The starting design is a 66-residue minibinder, two helices joined by a loop, and it has no reliably predicted position on its target, a putative Fe-Mo cluster-binding protein of the NifX family from Eubacteriales. Every structure and effect here is computed from a model of the interface, not measured.

Target, possibly one domain of the protein: MDKKEDEKYLVAVATSDGILVDNHFGRAKTFYIYQIENDFDIKEVEYRNVSAVCEGGSHDTEKLIENIKNLSDCRYLLVSKIGDVALNIAKSYGITPIEIPGKIEDSIEELIKFKKIQDLFR

Starting design: SRLRRRLARLKLRLRIAKMLYKDLLENGKNPRFRKFMLRFLTESQEEDKAEIAEAKALIAEEEDAQ

In silico complex, binder last:
Amino acid sequence: MDKKEDEKYLVAVATSDGILVDNHFGRAKTFYIYQIENDFDIKEVEYRNVSAVCEGGSHDTEKLIENIKNLSDCRYLLVSKIGDVALNIAKSYGITPIEIPGKIEDSIEELIKFKKIQDLFR
Amino acid sequence: SRLRRRLARLKLRLRIAKMLYKDLLENGKNPRFRKFMLRFLTESQEEDKAEIAEAKALIAEEEDAQ
């Protein structure tokens, strides 16, 4: 019996214009959310706004964690850059961040290739 | 044996990783993602090589202990 269930997952993309993966995670204020189904059906399904961590004060890590939690239903997070602290936190919530600046369409195509490879090593 | 089956699986995974590494070197379209993927595959290969060496040593110990 072949695989029977449809597979879908969400990808968060740090983008200022909906065209390029162009934002550093820590400065991004909007994430476009894409649903990928069966590794070929790609749909932009929503935008998510986040608060910038730009105040001077205590608990900047706490705000960073909260922003990452709001993306925790996403399997992947595409950014132009991400710092080590944010990277480790995202991984602890089951998100795989990938630094892949470029056109969103091209970056998602390569992500799908990575996902197929990653699944081979599970 | 369980160790021999583990060794066979590790060898197969290493072979697949080497094949994918070569394909990405030759056919990767996105240079930044290609670099990320090649690092992932390199790390996976090193881990598998270490586990293969360990499994071979344990199999040799079992044979000597008989």

Each variant is built on the best design so far, the current lead, and compared with it.

Relative to the start, would R13T/F33I be expected to raise or lower binding?

Prediction: Lower it, most likely. The swaps remove a positive charge from the binder's first helix and an aromatic ring from its second. Neither design sits reliably, so contacts cannot explain the loss.

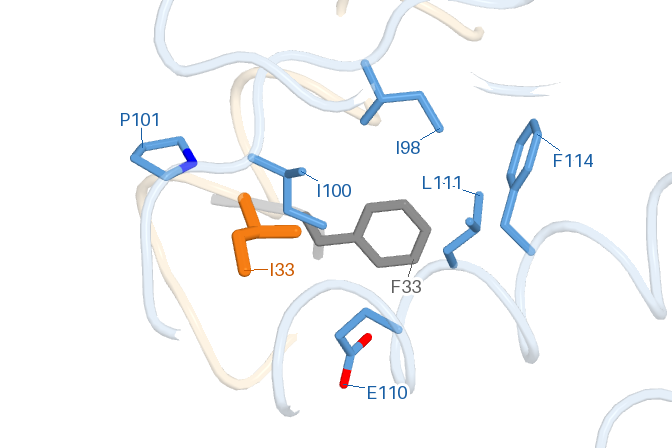
F33I near target I98, I100, E110 and F114, with the old side chain gray, the new one orange and target residues blue. Each close-up shows one of several predicted models, with close polar atoms joined by dashes; the discussion ignores those that don't recur across predictions.

What's the likely effect of D48F?

Prediction: Likely a large gain in binding. The binder now takes a definite position, with F48 on its second helix against target F121. An aromatic ring probably suits this greasy neighbor far better than aspartate, whose charge is costly to bury. This variant becomes the current lead.

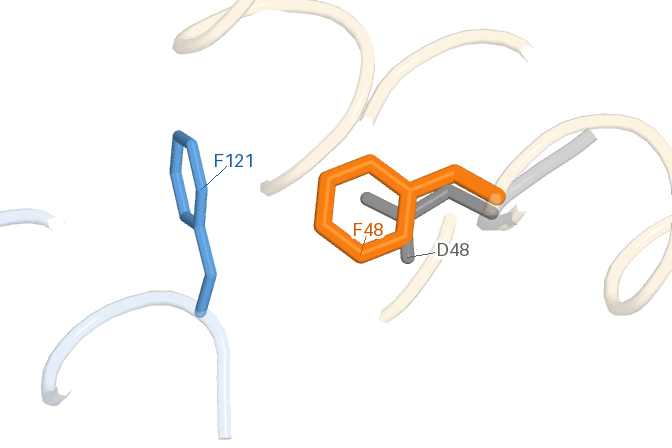
D48F beside target F121, with the old binder laid onto the new pose.

Is N30D/F48Y expected to hurt binding?

Prediction: Yes, binding suffers badly. In the lead, binder loop residue N30 grazes target I100 and binder F48 meets target F121, but the variant has no dependable placement. The new charge, the added hydroxyl or both could be responsible.

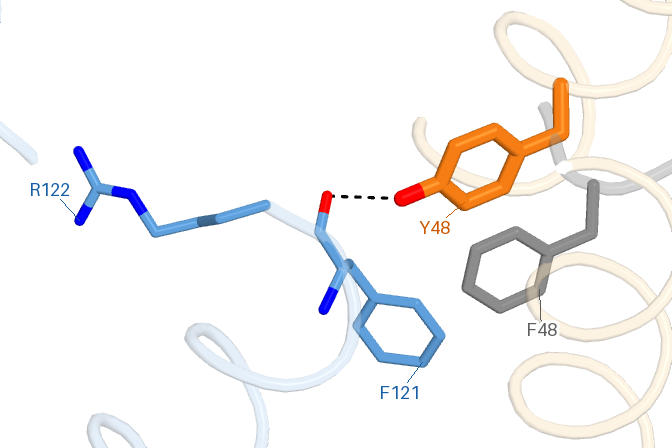
F48Y beside target F121 and R122.

Which word fits the predicted binding of F48W, stronger or weaker?

Prediction: Weaker. Tryptophan still meets target F121, but binder A17 and S44 lose touch with it, even as binder M37 reaches target I117. The larger ring may crowd its neighbors away.

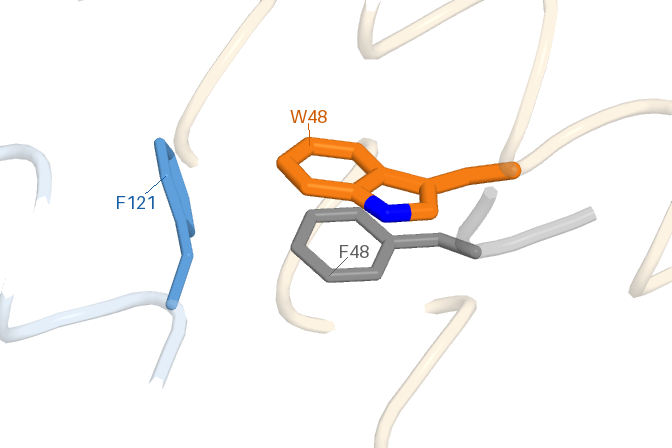
F48W beside target F121.

With F48Q, does the modelled binder hold on any differently?

Prediction: Yes, it loses much of its hold. With polar glutamine replacing the ring that met target F121, the binder has no clear position. Being uncharged is apparently not enough here.

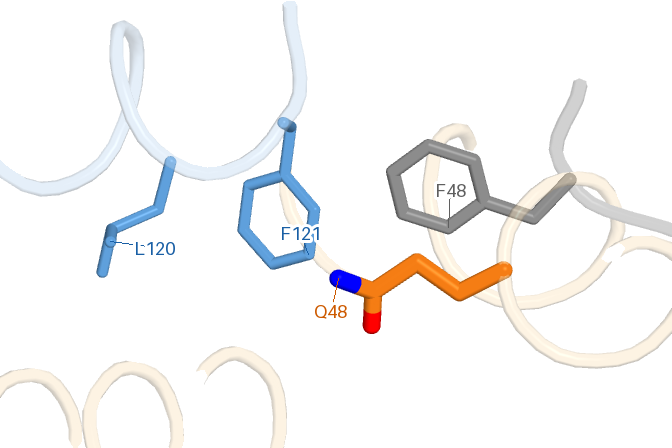
F48Q near target L120 and F121.

Does R32K/L41I reduce the binder's predicted hold?

Prediction: No, the hold is about the same. Binder R32 hydrogen-bonds to the backbone of target S80 and lies against E99 and P101, close to the target's like-charged K81. K32 keeps only the P101 contact, and binder I41 gives up leucine's contact with target F121. These losses do not readily explain a tie, and the lead stays.

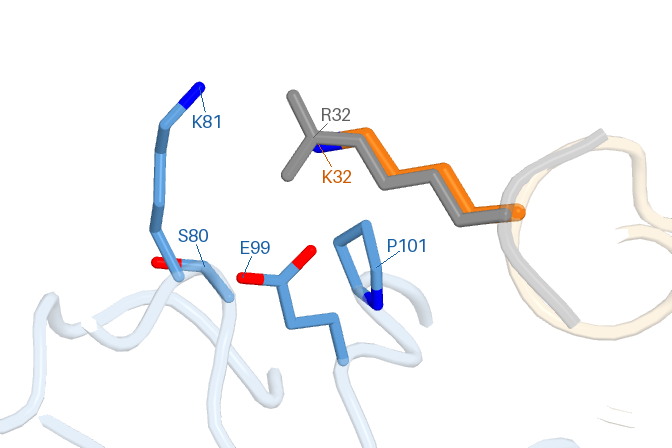
R32K among target S80, K81, E99 and P101.

Would R13E/F36L be expected to raise or lower binding?

Prediction: Lower it sharply, most likely. Binder E13 still touches target F121 but lacks arginine's hydrogen bonds to the backbone of target L120 and R122, plausibly because glutamate cannot donate them. Binder L36 keeps target I98 and F114 but loses T96. Other contacts shift too, so the blame cannot be divided.

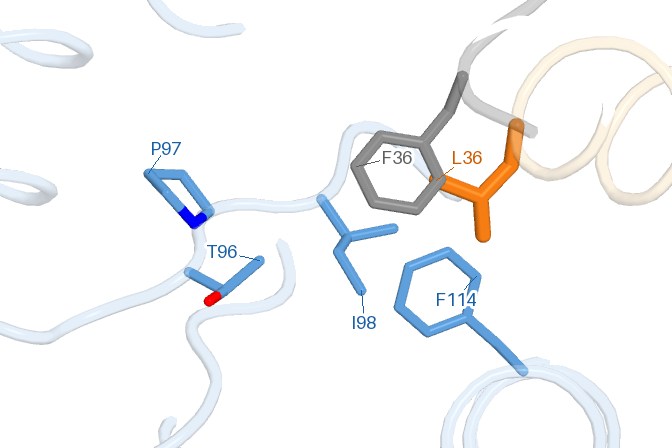
F36L near target T96, I98 and F114.

What's the likely effect of F36L alone?

Prediction: Likely a loss in binding. Leucine again reaches target I98 and F114 but not T96, and may cover this patch less fully than a ring. New hydrogen bonds from binder N30 and R32 do not compensate. The milder loss suggests that R13E adds harm in the pair.

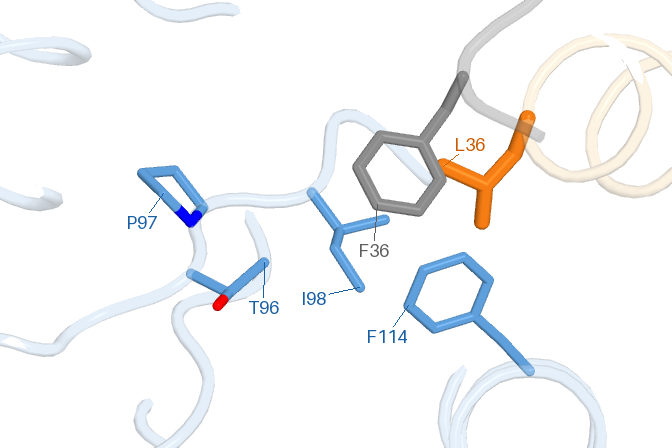
F36L beside target T96, P97, I98 and F114.

Is R32K alone expected to hurt binding?

Prediction: No, it helps. Binder K32 keeps the backbone bond to target S80 and the packing against E99 and P101, while no longer sitting close to target K81. Lysine is also positive, so any relief from repulsion probably comes from where its charge sits. L41I seems to cancel this benefit in the earlier pair. R32K joins D48F in the current lead.

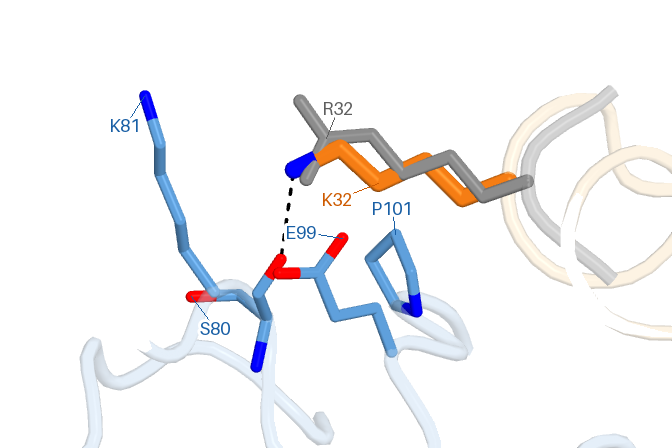
R32K beside target S80, K81, E99 and P101.

Is the predicted binding of R13K/L24Y stronger or weaker?

Prediction: Much stronger. Like the arginine in the current lead, binder K13 rests on target F121 and bonds to the backbone of R122. Binder L24 has no lasting contact, whereas Y24 brushes target E110 and I117, and binder F33 slips off target F114. These modest changes do not explain so large a gain, and neither swap can be credited alone. Both are carried forward.

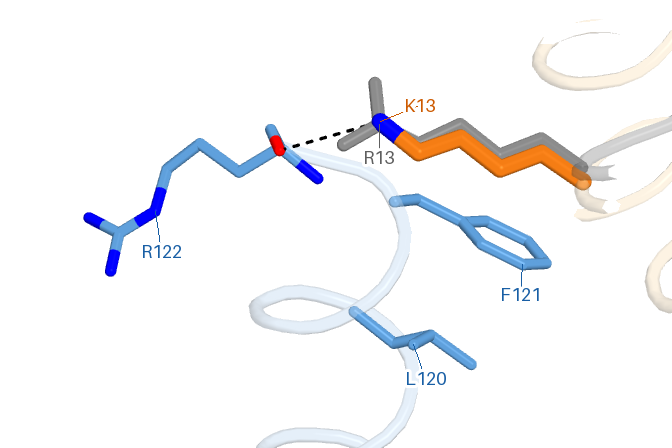
R13K near target L120, F121 and R122.

With N30F/F40D, does the modelled binder hold on any differently?

Prediction: Yes, it loses hold. Binder F30 trades a backbone bond to target P101 for packing against I100, D106, S107 and E110. Binder F40 spans target F114, Q118 and F121, but D40 only skims Q118. A charge in place of that ring plausibly outweighs the contacts gained.

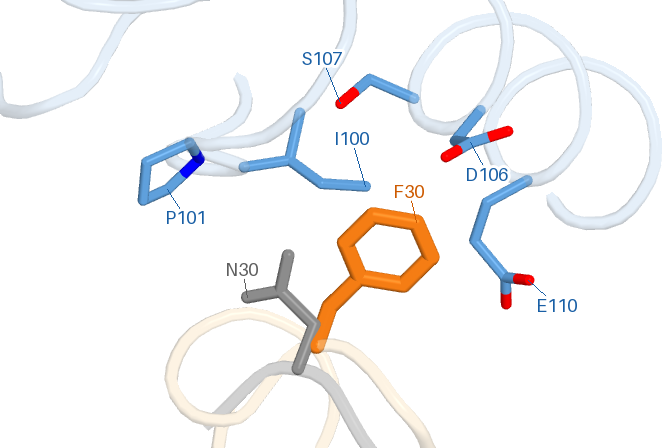
N30F near target I100, D106, S107 and E110.

Does N30R/F40H reduce the predicted hold?

Prediction: Yes, the hold is reduced. Binder R30 keeps the backbone bond to target P101 and adds contact with the acidic D106 and E110. Binder H40 retains target F114 but loses Q118 and F121. The smaller, more polar ring is the likelier cause, though it is not tested alone.

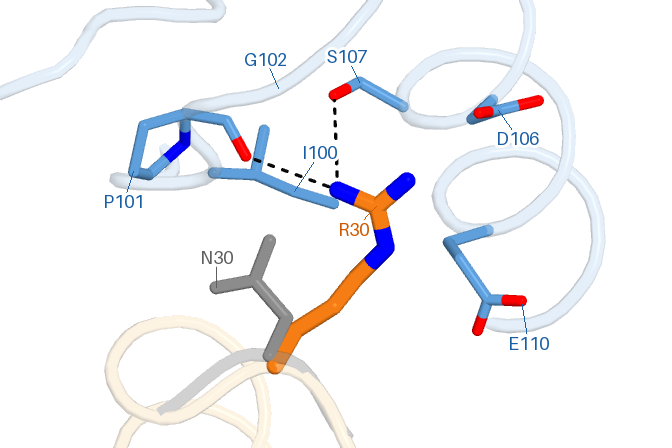
N30R near target P101, D106 and E110.

Would L41N/E61A be expected to raise or lower binding?

Prediction: Lower it greatly, most likely. Binder position 41 moves from target F121 to I117, binder K13 and I16 also leave F121, and K13 loses its bond to target R122. Binder position 61 has no stable contact either way, which points toward the loss of the nonpolar leucine.

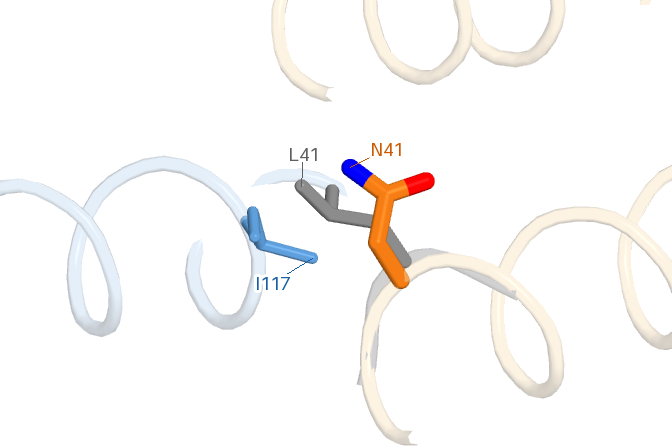
L41N beside target I117, with the old binder laid onto the new pose.

What's the likely effect of F36Y/F40M?

Prediction: Likely a large loss in binding. Binder Y36 keeps target I98 and bonds to the backbone of E99, but leaves F114. Binder M40 keeps target F114 and Q118 while exchanging F121 for I117. Binder N30 and K32 also lose their bonds to the target backbone, suggesting that the pair disturbs the wider fit.

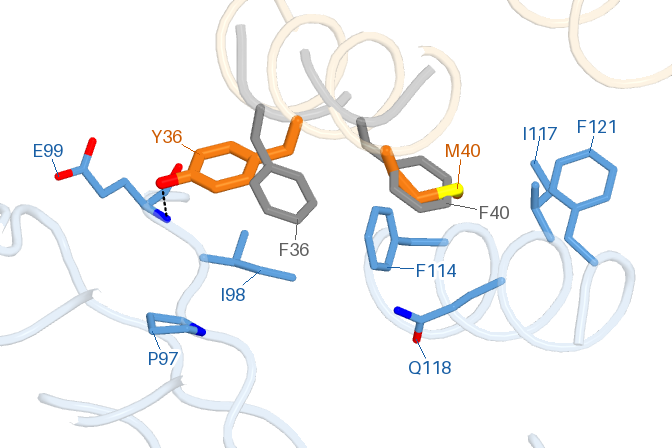
F36Y/F40M among target I98, E99, F114, I117, Q118 and F121.

Is F33I expected to hurt binding?

Prediction: Yes, binding suffers. Isoleucine keeps target I100 and E110 but misses I98. Binder N30 and K32 again lose their backbone bonds, and K32 leaves target E99. The longer, flat ring may help seat this end of the helix.

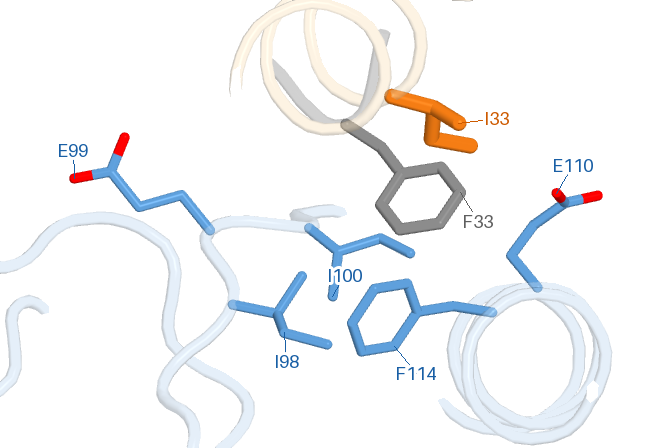
F33I near target I98, I100 and E110.

Is the predicted binding of K11E stronger or weaker?

Prediction: Neither; about equal. Binder position 11 makes no lasting target contact with either side chain, which probably explains why reversing its charge matters little. The swap is not kept.

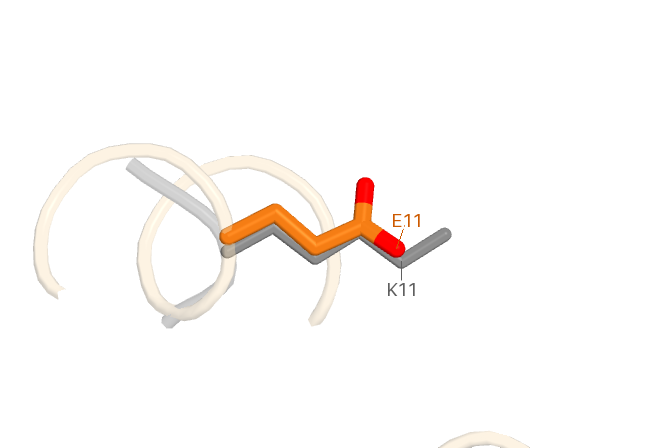
K11E, with no target residue close enough to draw.

The best design overall is R13K/L24Y/R32K/D48F, which has a confidently modelled interface and is predicted to bind far better than the start.

Final design: SRLRRRLARLKLKLRIAKMLYKDYLENGKNPKFRKFMLRFLTESQEEFKAEIAEAKALIAEEEDAQ

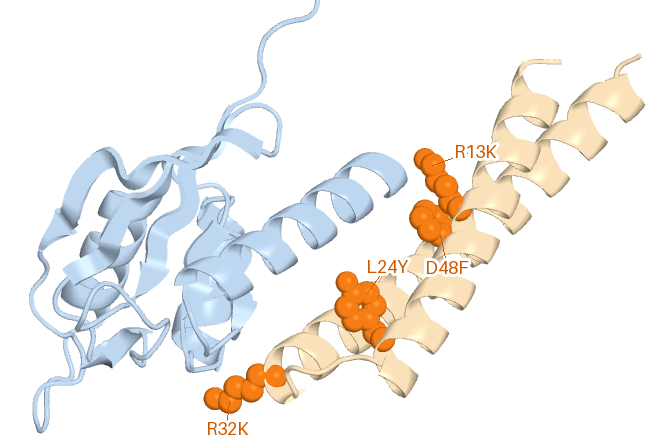
The final complex, with the target pale blue, the binder pale orange and side chains that differ from the start as orange spheres.

The predictions favor a binder that surrounds target F121 with mostly nonpolar side chains, here I16, A17, F40, L41 and F48, joined by K13 and S44. Phenylalanine is the best residue tried at binder position 48, where tryptophan seems too bulky and aspartate and glutamine fare far worse. At binder positions 33 and 36, facing the patch around target I98, phenylalanine beats the smaller aliphatic replacements. Binder F40 and L41 also look worth keeping, though that evidence comes from paired swaps.

Around this core, the predictions favor hydrogen-bond donors that reach the target backbone: binder K13 to R122, N30 to P101 and K32 to S80. Lysine is preferred to arginine at binder position 32, and K13 with Y24 is favored as a pair. They argue against an acid at binder position 13, against polar replacements in the nonpolar core, and against giving up contact with target F121 for extra contacts elsewhere.